# Recognition of a four helix bundle protein by a minibinder

The surface covered by the binder lay on a four helix bundle protein from Chloroflexota and had three parts: a mostly polar stretch of helix and loop, a helix end leading into a loop with a phenylalanine, and a tryptophan set among lysines at the C-terminus. The binder was a helical miniprotein of 72 residues.

Target sequence: MKREDALLRVERPPWSNFEGWVEQVPQVIKQDSLWTFQTYRLALHLADLAWFDAGKLLLDARGKTLGWQLIRSAGSIAANIEEGHGRGFGKDNGRFQTIALGSAKETRGWYYRSRHILDPATLEHRLTLTSQIISGLVKSIPKQRKWK

Starting binder sequence: DDLELVAEELEPIRLHLEKNGPLGRKAAEALKEAKENVTLENVKRAHRLAKKAGYRGAKQFESMEEFVKKHQ

Predicted structure:
Amino acid sequence: MKREDALLRVERPPWSNFEGWVEQVPQVIKQDSLWTFQTYRLALHLADLAWFDAGKLLLDARGKTLGWQLIRSAGSIAANIEEGHGRGFGKDNGRFQTIALGSAKETRGWYYRSRHILDPATLEHRLTLTSQIISGLVKSIPKQRKWK
Amino acid sequence: DDLELVAEELEPIRLHLEKNGPLGRKAAEALKEAKENVTLENVKRAHRLAKKAGYRGAKQFESMEEFVKKHQ
């Protein structure tokens, strides 16, 4: 199958922006207290974007590693935020958010490395989004230490 | 260390729930009262009403209640 034909078959998200994505998130997720944490909403959205971005990357032999790393590292951001949230506010939550911060920085690095395959507009969006997630975690982590 | 930390965490929950129909608005009123006067009674009442409105955050409310007990 030619690359052009394969790219046309790459699954695309059924939403066009963050607000459209939010509309499709199940109510049971939105009713959880974690949903009030904006950084979590961004991280969960990024994990979905990484799924579709990896579809494009996996079409290129050199992109295979990049695609797998993006799925793994982006998914780890939300997963560690979720793990910390289950511990309640405090030091344990902050510890897991620190792990999530590492995953967010790693994900940004993998997106930069994907620049030879991903189009410039997509790349710019993902670098901005990962940087926003990083900023949110940097602000939240010391706040968690105040719950003594 | 003061109870403002609790008030700060109650506000996003209030804003979220006030958009969630009649039960959500009732919970949001209790959250506003708890934010303005952080007491164990007010936080526990806000938690009970938030649960009724479908909000899932037991560990977060437990953290806030424990903190209020320690610092009031």

At the outset, the binder's loop residues Tyr55 and Arg56 lay against the polar stretch around the target's Ser33. Helix 1 of the binder reached from the target's Trp147 to its Lys30 and Thr36, while helix 4 crossed the target's His85, Phe89 and Trp147.

All structures and binding changes came from a computer model's assessment of each variant's interface, not from measurement. Each variant was made from and compared with the reference, meaning the best design up to that point.

## The binder's loop and the polar stretch

Asparagine in place of the binder's Arg56 was predicted to improve binding. Arginine had made its hydrogen bonds to the target's Gln31 and Ser33 through the backbone. Asparagine kept those to Ser33, lost the one to Gln31 and added a bond to the target's Asp32, suggesting that a short polar side chain suited this site. The variant became the reference.

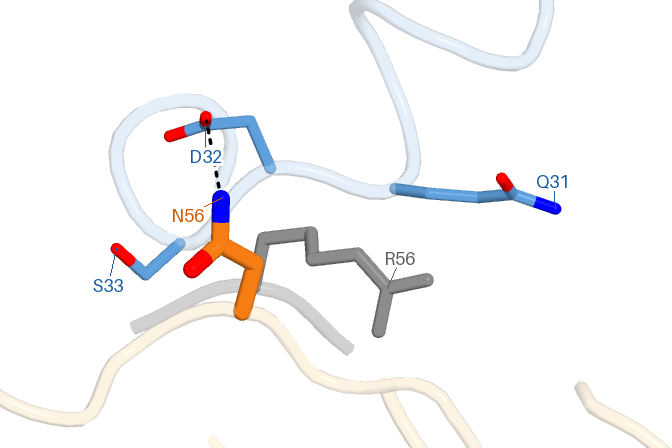
Asparagine in place of Arg56, with the old side chain in gray, the new one in orange and the target's Gln31, Asp32 and Ser33 in blue. Throughout, dashed lines are the polar contacts of just the one model drawn; the description keeps to bonds found in a majority of the models.

With phenylalanine in place of the neighboring Tyr55, computed binding went up again. Tyrosine had rested against the target's Ser33, whereas phenylalanine also reached Thr36. Removing the hydroxyl probably let the ring settle more closely against the surface. This mutation was also carried forward.

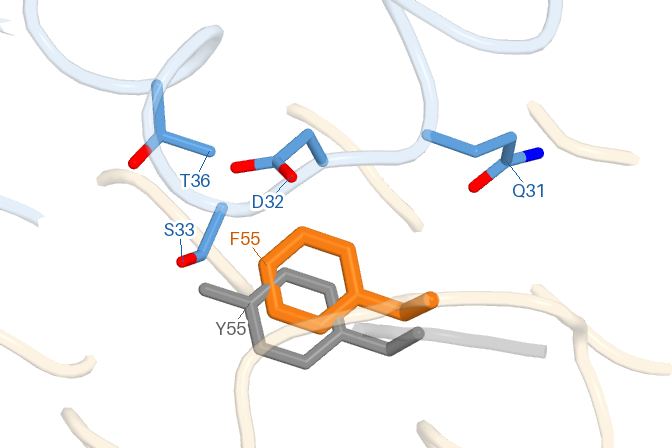
Phenylalanine in place of Tyr55, beside the target's Gln31, Asp32, Ser33 and Thr36.

## Helices 1 and 4 and the loop beside them

Methionine in place of Leu5, in binder helix 1, was predicted to be tolerated, with binding about the same. Both nonpolar side chains lay against the target's Lys146 and Trp147. The reference's salt bridges from Glu8 and Glu9 to the target's Lys143 disappeared at no evident net cost. The reference kept leucine.

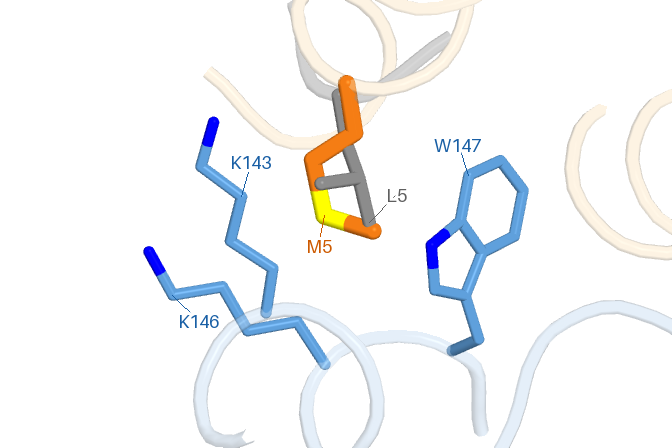
Methionine in place of Leu5, near the target's Lys143, Lys146 and Trp147.

Alanine in place of the binder's loop residue Gly54, with leucines in place of Met64 and Phe67 in helix 4, was predicted to be severely damaging. Gly54 had only grazed the target's Gln31, but Met64 had covered the target's Phe89 and Trp147, and Phe67 had also met Trp147. The variant could not be placed reliably. Poorer packing on those rings was plausible, although no mutation could be blamed individually.

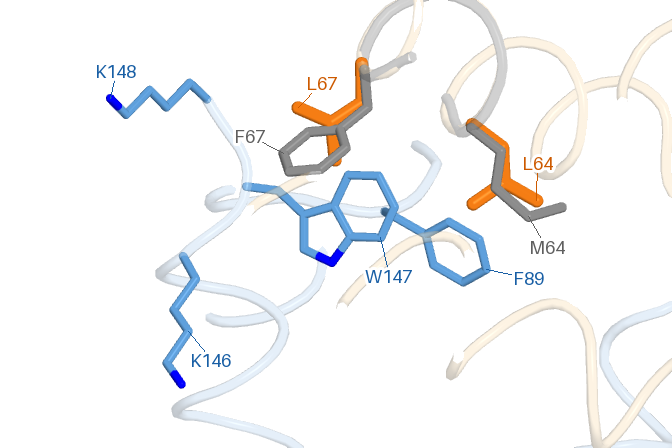
Leucines in place of Met64 and Phe67, with the target's Phe89, Lys146, Trp147 and Lys148.

Serine in place of Ile13 in helix 1, with histidine in place of Gln60 and tryptophan in place of Lys70 in helix 4, reduced predicted binding. Binder position 13 remained marginal to the target's Thr36. Histidine touched the target's Ser33, His85 and Phe89 but lacked glutamine's hydrogen bonds, and tryptophan found no lasting partner where lysine had held the target's Lys148. The binder's Glu9 also lost its salt bridge, so several polar losses may have contributed.

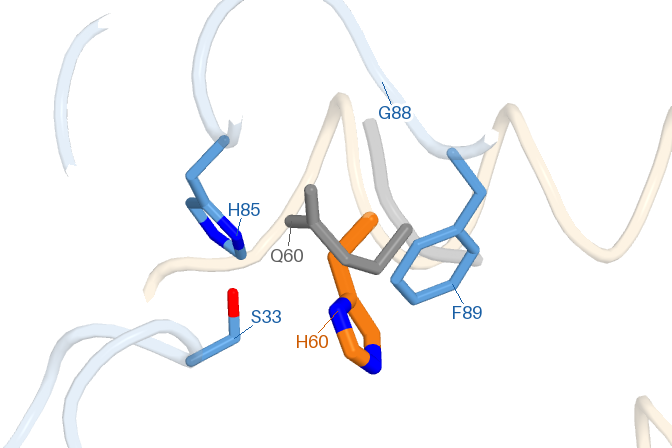
Histidine in place of Gln60, among the target's Ser33, His85, Gly88 and Phe89.

Glutamine in place of Asn20, farther along helix 1, was predicted to impair binding greatly. Asparagine had formed a hydrogen bond with the target's Gln31, while the longer amide merely brushed Gln27. The binder's distant Glu9 also lost contact with the target's Lys143 and Trp147, suggesting that in this sequence the extra methylene disturbed the seating of the whole helix.

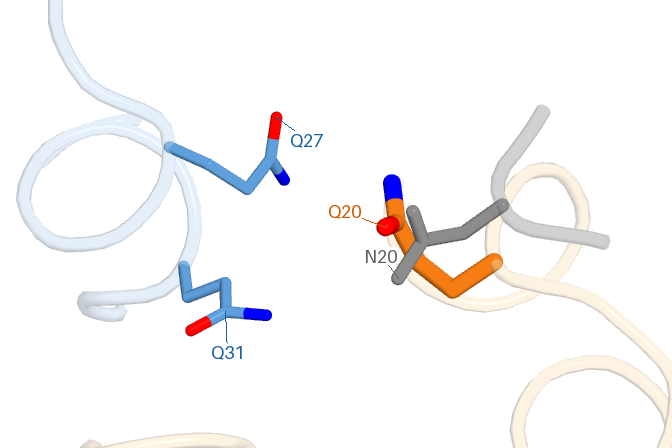
Glutamine in place of Asn20, near the target's Gln27 and Gln31.

The next variant had glutamate in place of Leu5, glutamine in place of Gly54 and lysine in place of Asn56, and its computed binding went down steeply. It put a charge where leucine had met the target's Trp147 and enlarged the loop residues facing the target's Gln31. No dependable arrangement of the complex emerged to show which change mattered.

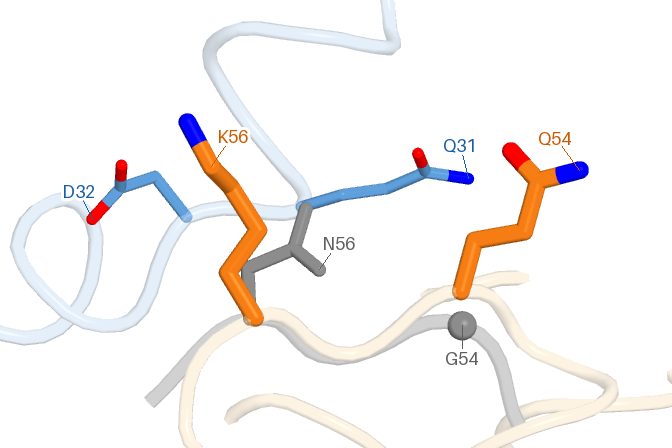
Lysine in place of Asn56 and glutamine in place of Gly54, beside the target's Gln31 and Asp32.

Tryptophan in place of Leu5, lysine in place of Glu8 and arginine in place of Phe55 were together predicted to be highly damaging. They added bulk near the target's Trp147, reversed a charge that had paired with its Lys143, and removed the ring from its Ser33 and Thr36. Any of these could have hurt, and the modelled complex was too uncertain to yield new contacts.

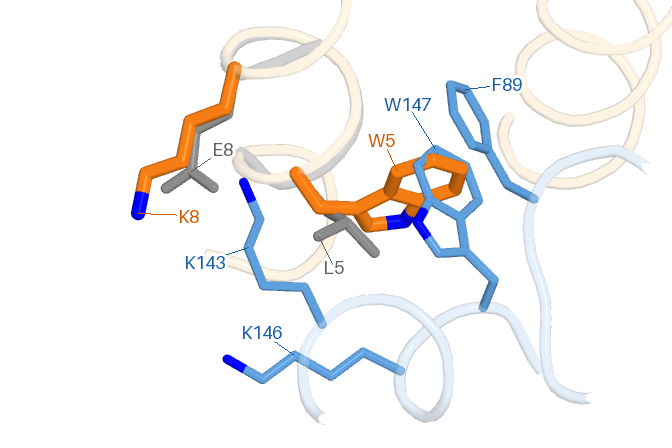
Tryptophan in place of Leu5 and lysine in place of Glu8, overlaid on the reference pose near the target's Phe89, Lys143, Lys146 and Trp147.

With histidine in place of Glu8, glutamine in place of Ser63 and serine in place of Phe67, predicted binding was greatly reduced. In the reference, Glu8 had paired with the target's Lys143, Ser63 had bonded to the backbone of its Phe89, and Phe67 had lain on its Trp147. The variant's position was unresolved, so a weakened hold by helix 4 remained only a possibility.

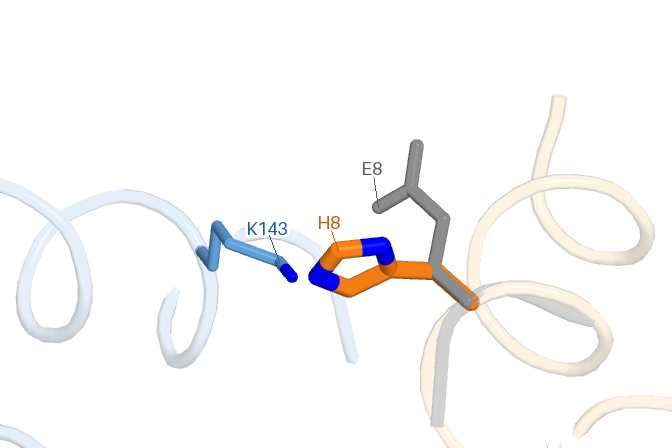
Histidine in place of Glu8, overlaid on the reference pose beside the target's Lys143.

## Side chains facing the target's Ser33 and Trp147

Phenylalanine in place of the binder's Gln60 was predicted to impair binding. The ring lay against the target's His85, Gly88 and Phe89, but could not reproduce the amide's hydrogen bonds to Ser33 and to the side chain and backbone of His85. As with histidine earlier, packing seemed a poor substitute for these bonds.

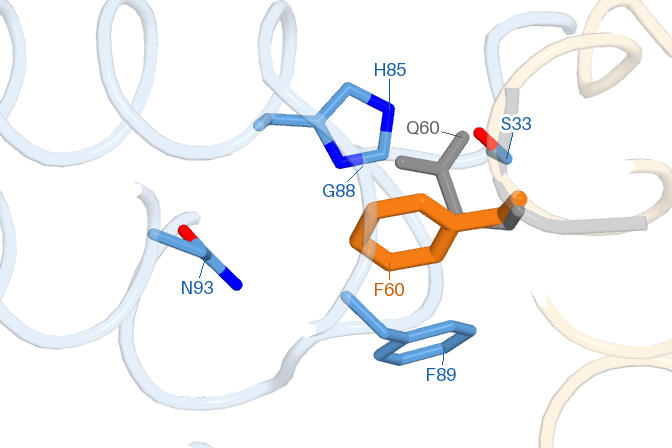
Phenylalanine in place of Gln60, with the target's Ser33, His85, Gly88, Phe89 and Asn93.

Leucine in place of the binder's Asn56 brought computed binding down. The reference's backbone hydrogen bonds to the target's Gln31 and Ser33 survived, and leucine added packing against Gln31 and Asp32, so lost contacts did not explain the result. A nonpolar group may have been unfavorable beside the aspartate's charge.

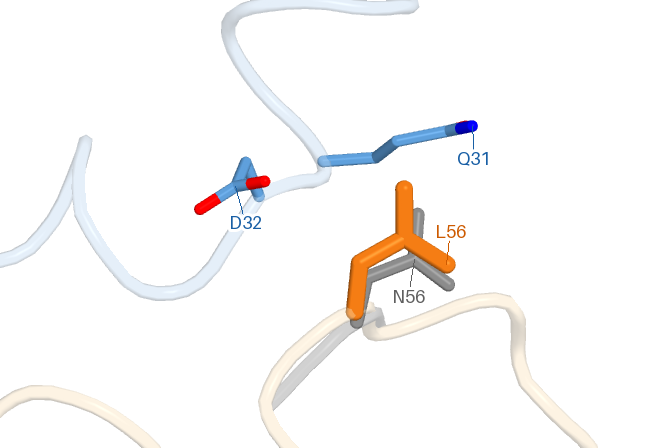
Leucine in place of Asn56, beside the target's Gln31 and Asp32.

Tyrosine in place of Phe67 in helix 4 left predicted binding essentially unchanged. Either ring rested on the target's Trp147, and the hydroxyl apparently neither helped nor interfered. Phenylalanine stayed in the reference.

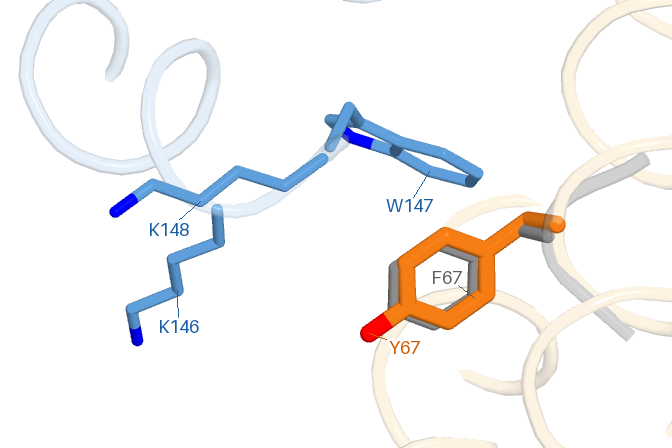
Tyrosine in place of Phe67, near the target's Lys146, Trp147 and Lys148.

Leucine in place of Phe55 in the binder's loop was predicted to be very damaging. Phenylalanine had spanned the target's Ser33 and Thr36, whereas the leucine variant had no trustworthy placement. Nonpolar character alone seemed insufficient without the flat shape of the ring.

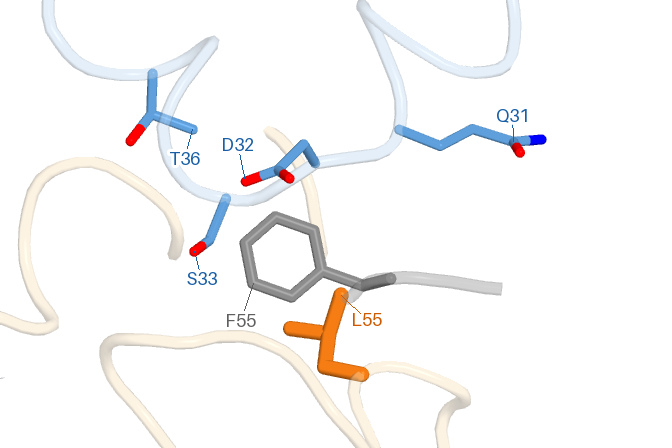
Leucine in place of Phe55, with the target's Gln31, Asp32, Ser33 and Thr36.

Asparagine in place of the same Phe55 also sharply reduced predicted binding. The small amide hardly reached the target's Gln31 and Ser33, and the binder's adjacent Asn56 lost its backbone hydrogen bonds to both. The ring had probably helped hold the loop in position.

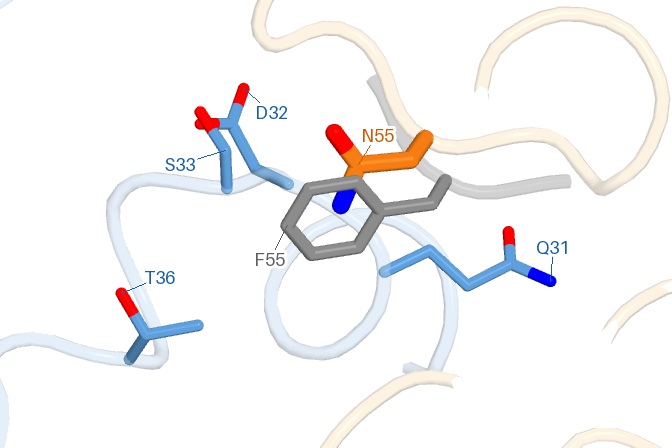
Asparagine in place of Phe55, facing the target's Gln31, Asp32, Ser33 and Thr36.

With valine in place of the binder's Phe67, computed binding went down a long way. Valine still touched the target's Trp147, and the only contact lost was the bridge from the binder's Glu9 to the target's Lys143, which the Met5 variant had shed harmlessly. The contacts thus explained little, but the tolerance of tyrosine suggested that the tryptophan needed a broad aromatic partner.

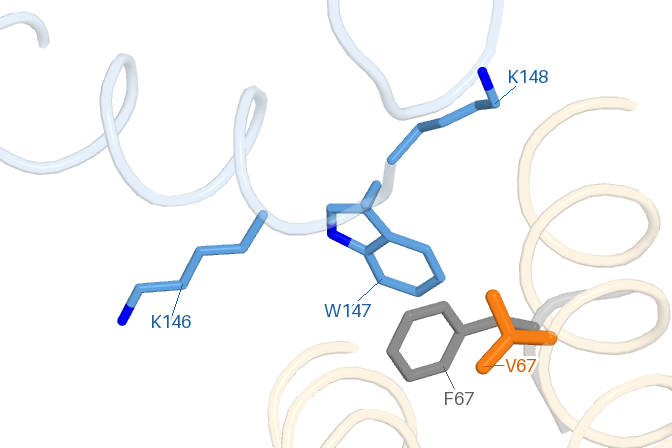
Valine in place of Phe67, near the target's Lys146, Trp147 and Lys148.

## From helix 1 to helix 3 and the loop

Methionine in place of Leu5, glutamine in place of Asn20 and leucine in place of Ala50, in binder helix 3, were together predicted to be advantageous. Met5 kept leucine's contacts, Gln20 now formed a hydrogen bond with the target's Gln27, and Leu50, like alanine, had no persistent target partner. In the binder's loop, the Gly54 backbone gained a bond to the target's Gln31, and Phe55 extended over Gln31 and Asp32. The salt bridges to the target's Lys143 were lost, as was a bond from the binder's Asn56 backbone to the target's Ser33.

Separately, Met5 had been neutral and Gln20 very damaging in the predictions. Leu50 may have adjusted the binder's own packing so that glutamine fitted, but it was never tried alone. All three mutations passed into the new reference.

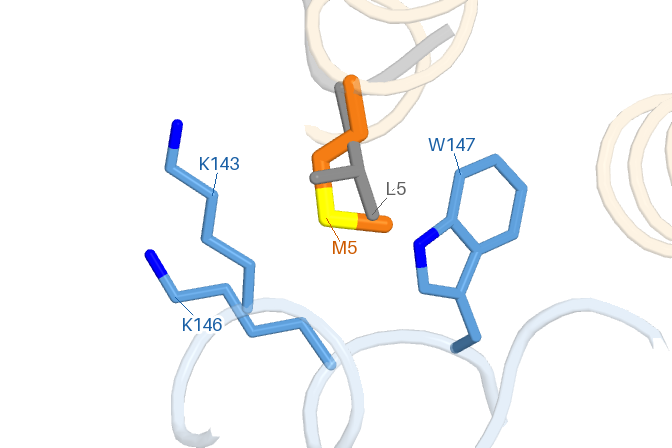
Methionine in place of Leu5, with the target's Lys143, Lys146 and Trp147.

Valine in place of Ile13, tryptophan in place of Phe55 and tyrosine in place of Phe67 were jointly predicted to impair binding severely. No convincing binding geometry was found. Because Ile13 had only skimmed the target's Ser33 and Thr36, and Tyr67 had been tolerated earlier, crowding by the larger ring at position 55 was a reasonable but unproven explanation.

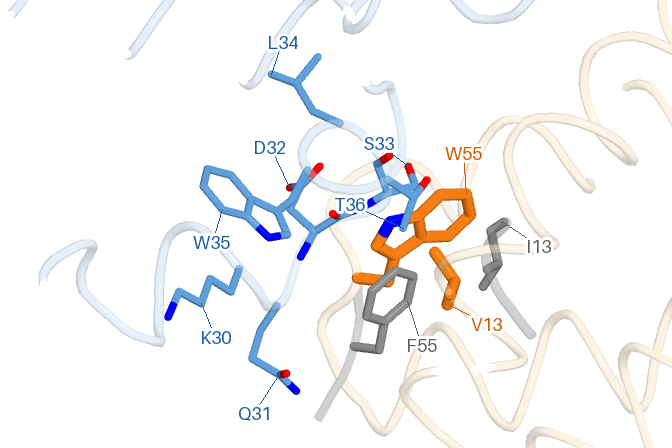
Tryptophan in place of Phe55 and valine in place of Ile13, overlaid on the reference pose along the target's Lys30 through Thr36.

Asparagine in place of Phe55, now made in the new reference, again greatly reduced predicted binding. A hydrogen bond to the backbone of the target's Gln31 replaced the ring's broad packing. The binder's His16 lost its packing against the target's Lys30, and its Gln20 and Ala53 lost bonds to the target's Gln27 and Gln31, respectively. Once more the ring appeared to support contacts beyond its own.

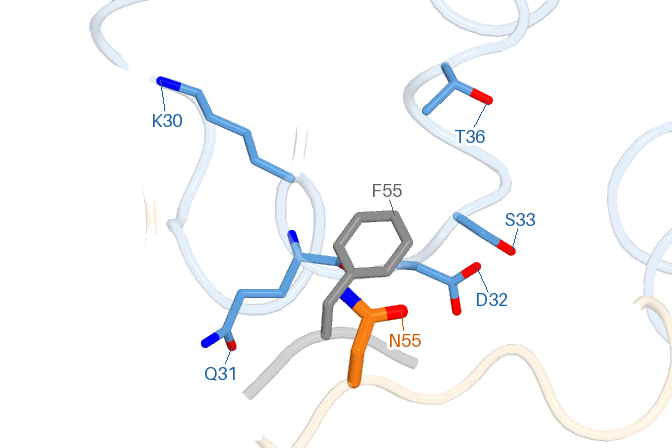
Asparagine in place of Phe55, among the target's Lys30, Gln31, Asp32, Ser33 and Thr36.

Aspartate in place of Glu9 in helix 1 was predicted to be strongly damaging. Local contacts did not account for this, since aspartate still met the target's Phe89 and Trp147 and added a salt bridge to Lys143 and a hydrogen bond to Trp147. Farther away, however, the binder's His16 no longer leaned on the target's Lys30, and its Ala53 and Gly54 lost backbone bonds to the target's Gln31. The shorter side chain may have drawn the binder toward one patch at the expense of the other.

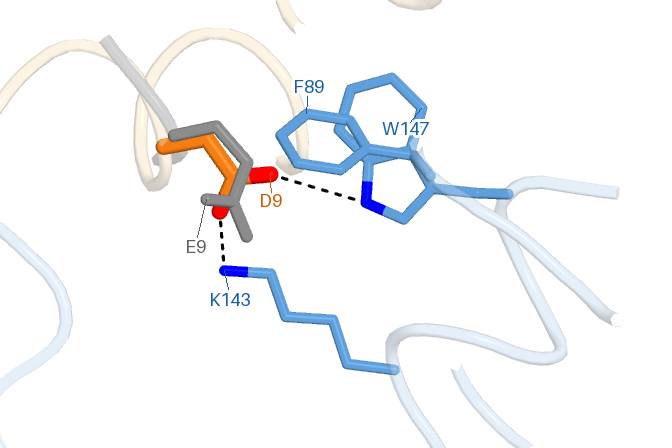
Aspartate in place of Glu9, beside the target's Phe89, Lys143 and Trp147.

## The interface as a whole

The best design differed from the start in carrying Met5, Gln20, Leu50, Phe55 and Asn56. Its predicted binding was greatly improved, and its interface was modelled with confidence.

Final binder sequence: DDLEMVAEELEPIRLHLEKQGPLGRKAAEALKEAKENVTLENVKRAHRLLKKAGFNGAKQFESMEEFVKKHQ

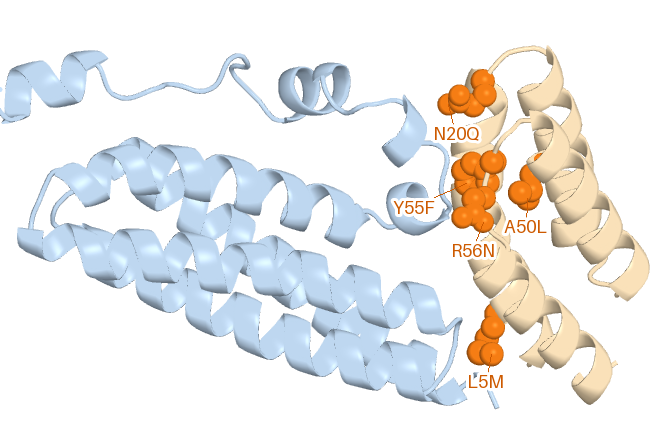
The whole final complex, with the target in pale blue, the binder in pale orange and the side chains that differ from the start as orange spheres.

Against the target's polar stretch, the predictions favored phenylalanine at binder position 55 and a short, polar asparagine at 56, with the loop backbone bonded to the target's Gln31 and Ser33. At binder position 60 they favored glutamine, whose amide linked the target's Ser33 and His85. The target's Phe89 and Trp147 were best covered with an aromatic ring at 67, leucine or methionine at 5 and the full length of glutamate at 9. The binder's Val6, His16, Ser63 and Met64 also contributed contacts, but none was varied alone, and Gln20 was favored only alongside Met5 and Leu50.

The predictions argued against a small polar or aliphatic residue at 55, leucine at 56, a ring instead of the amide at 60, valine at 67 and a shortened acid at 9. Salt bridges to the target's Lys143 appeared dispensable. Overall, they favored a binder that sat on the polar stretch and the aromatic patch at once, without giving up its hold on one for extra bonds to the other.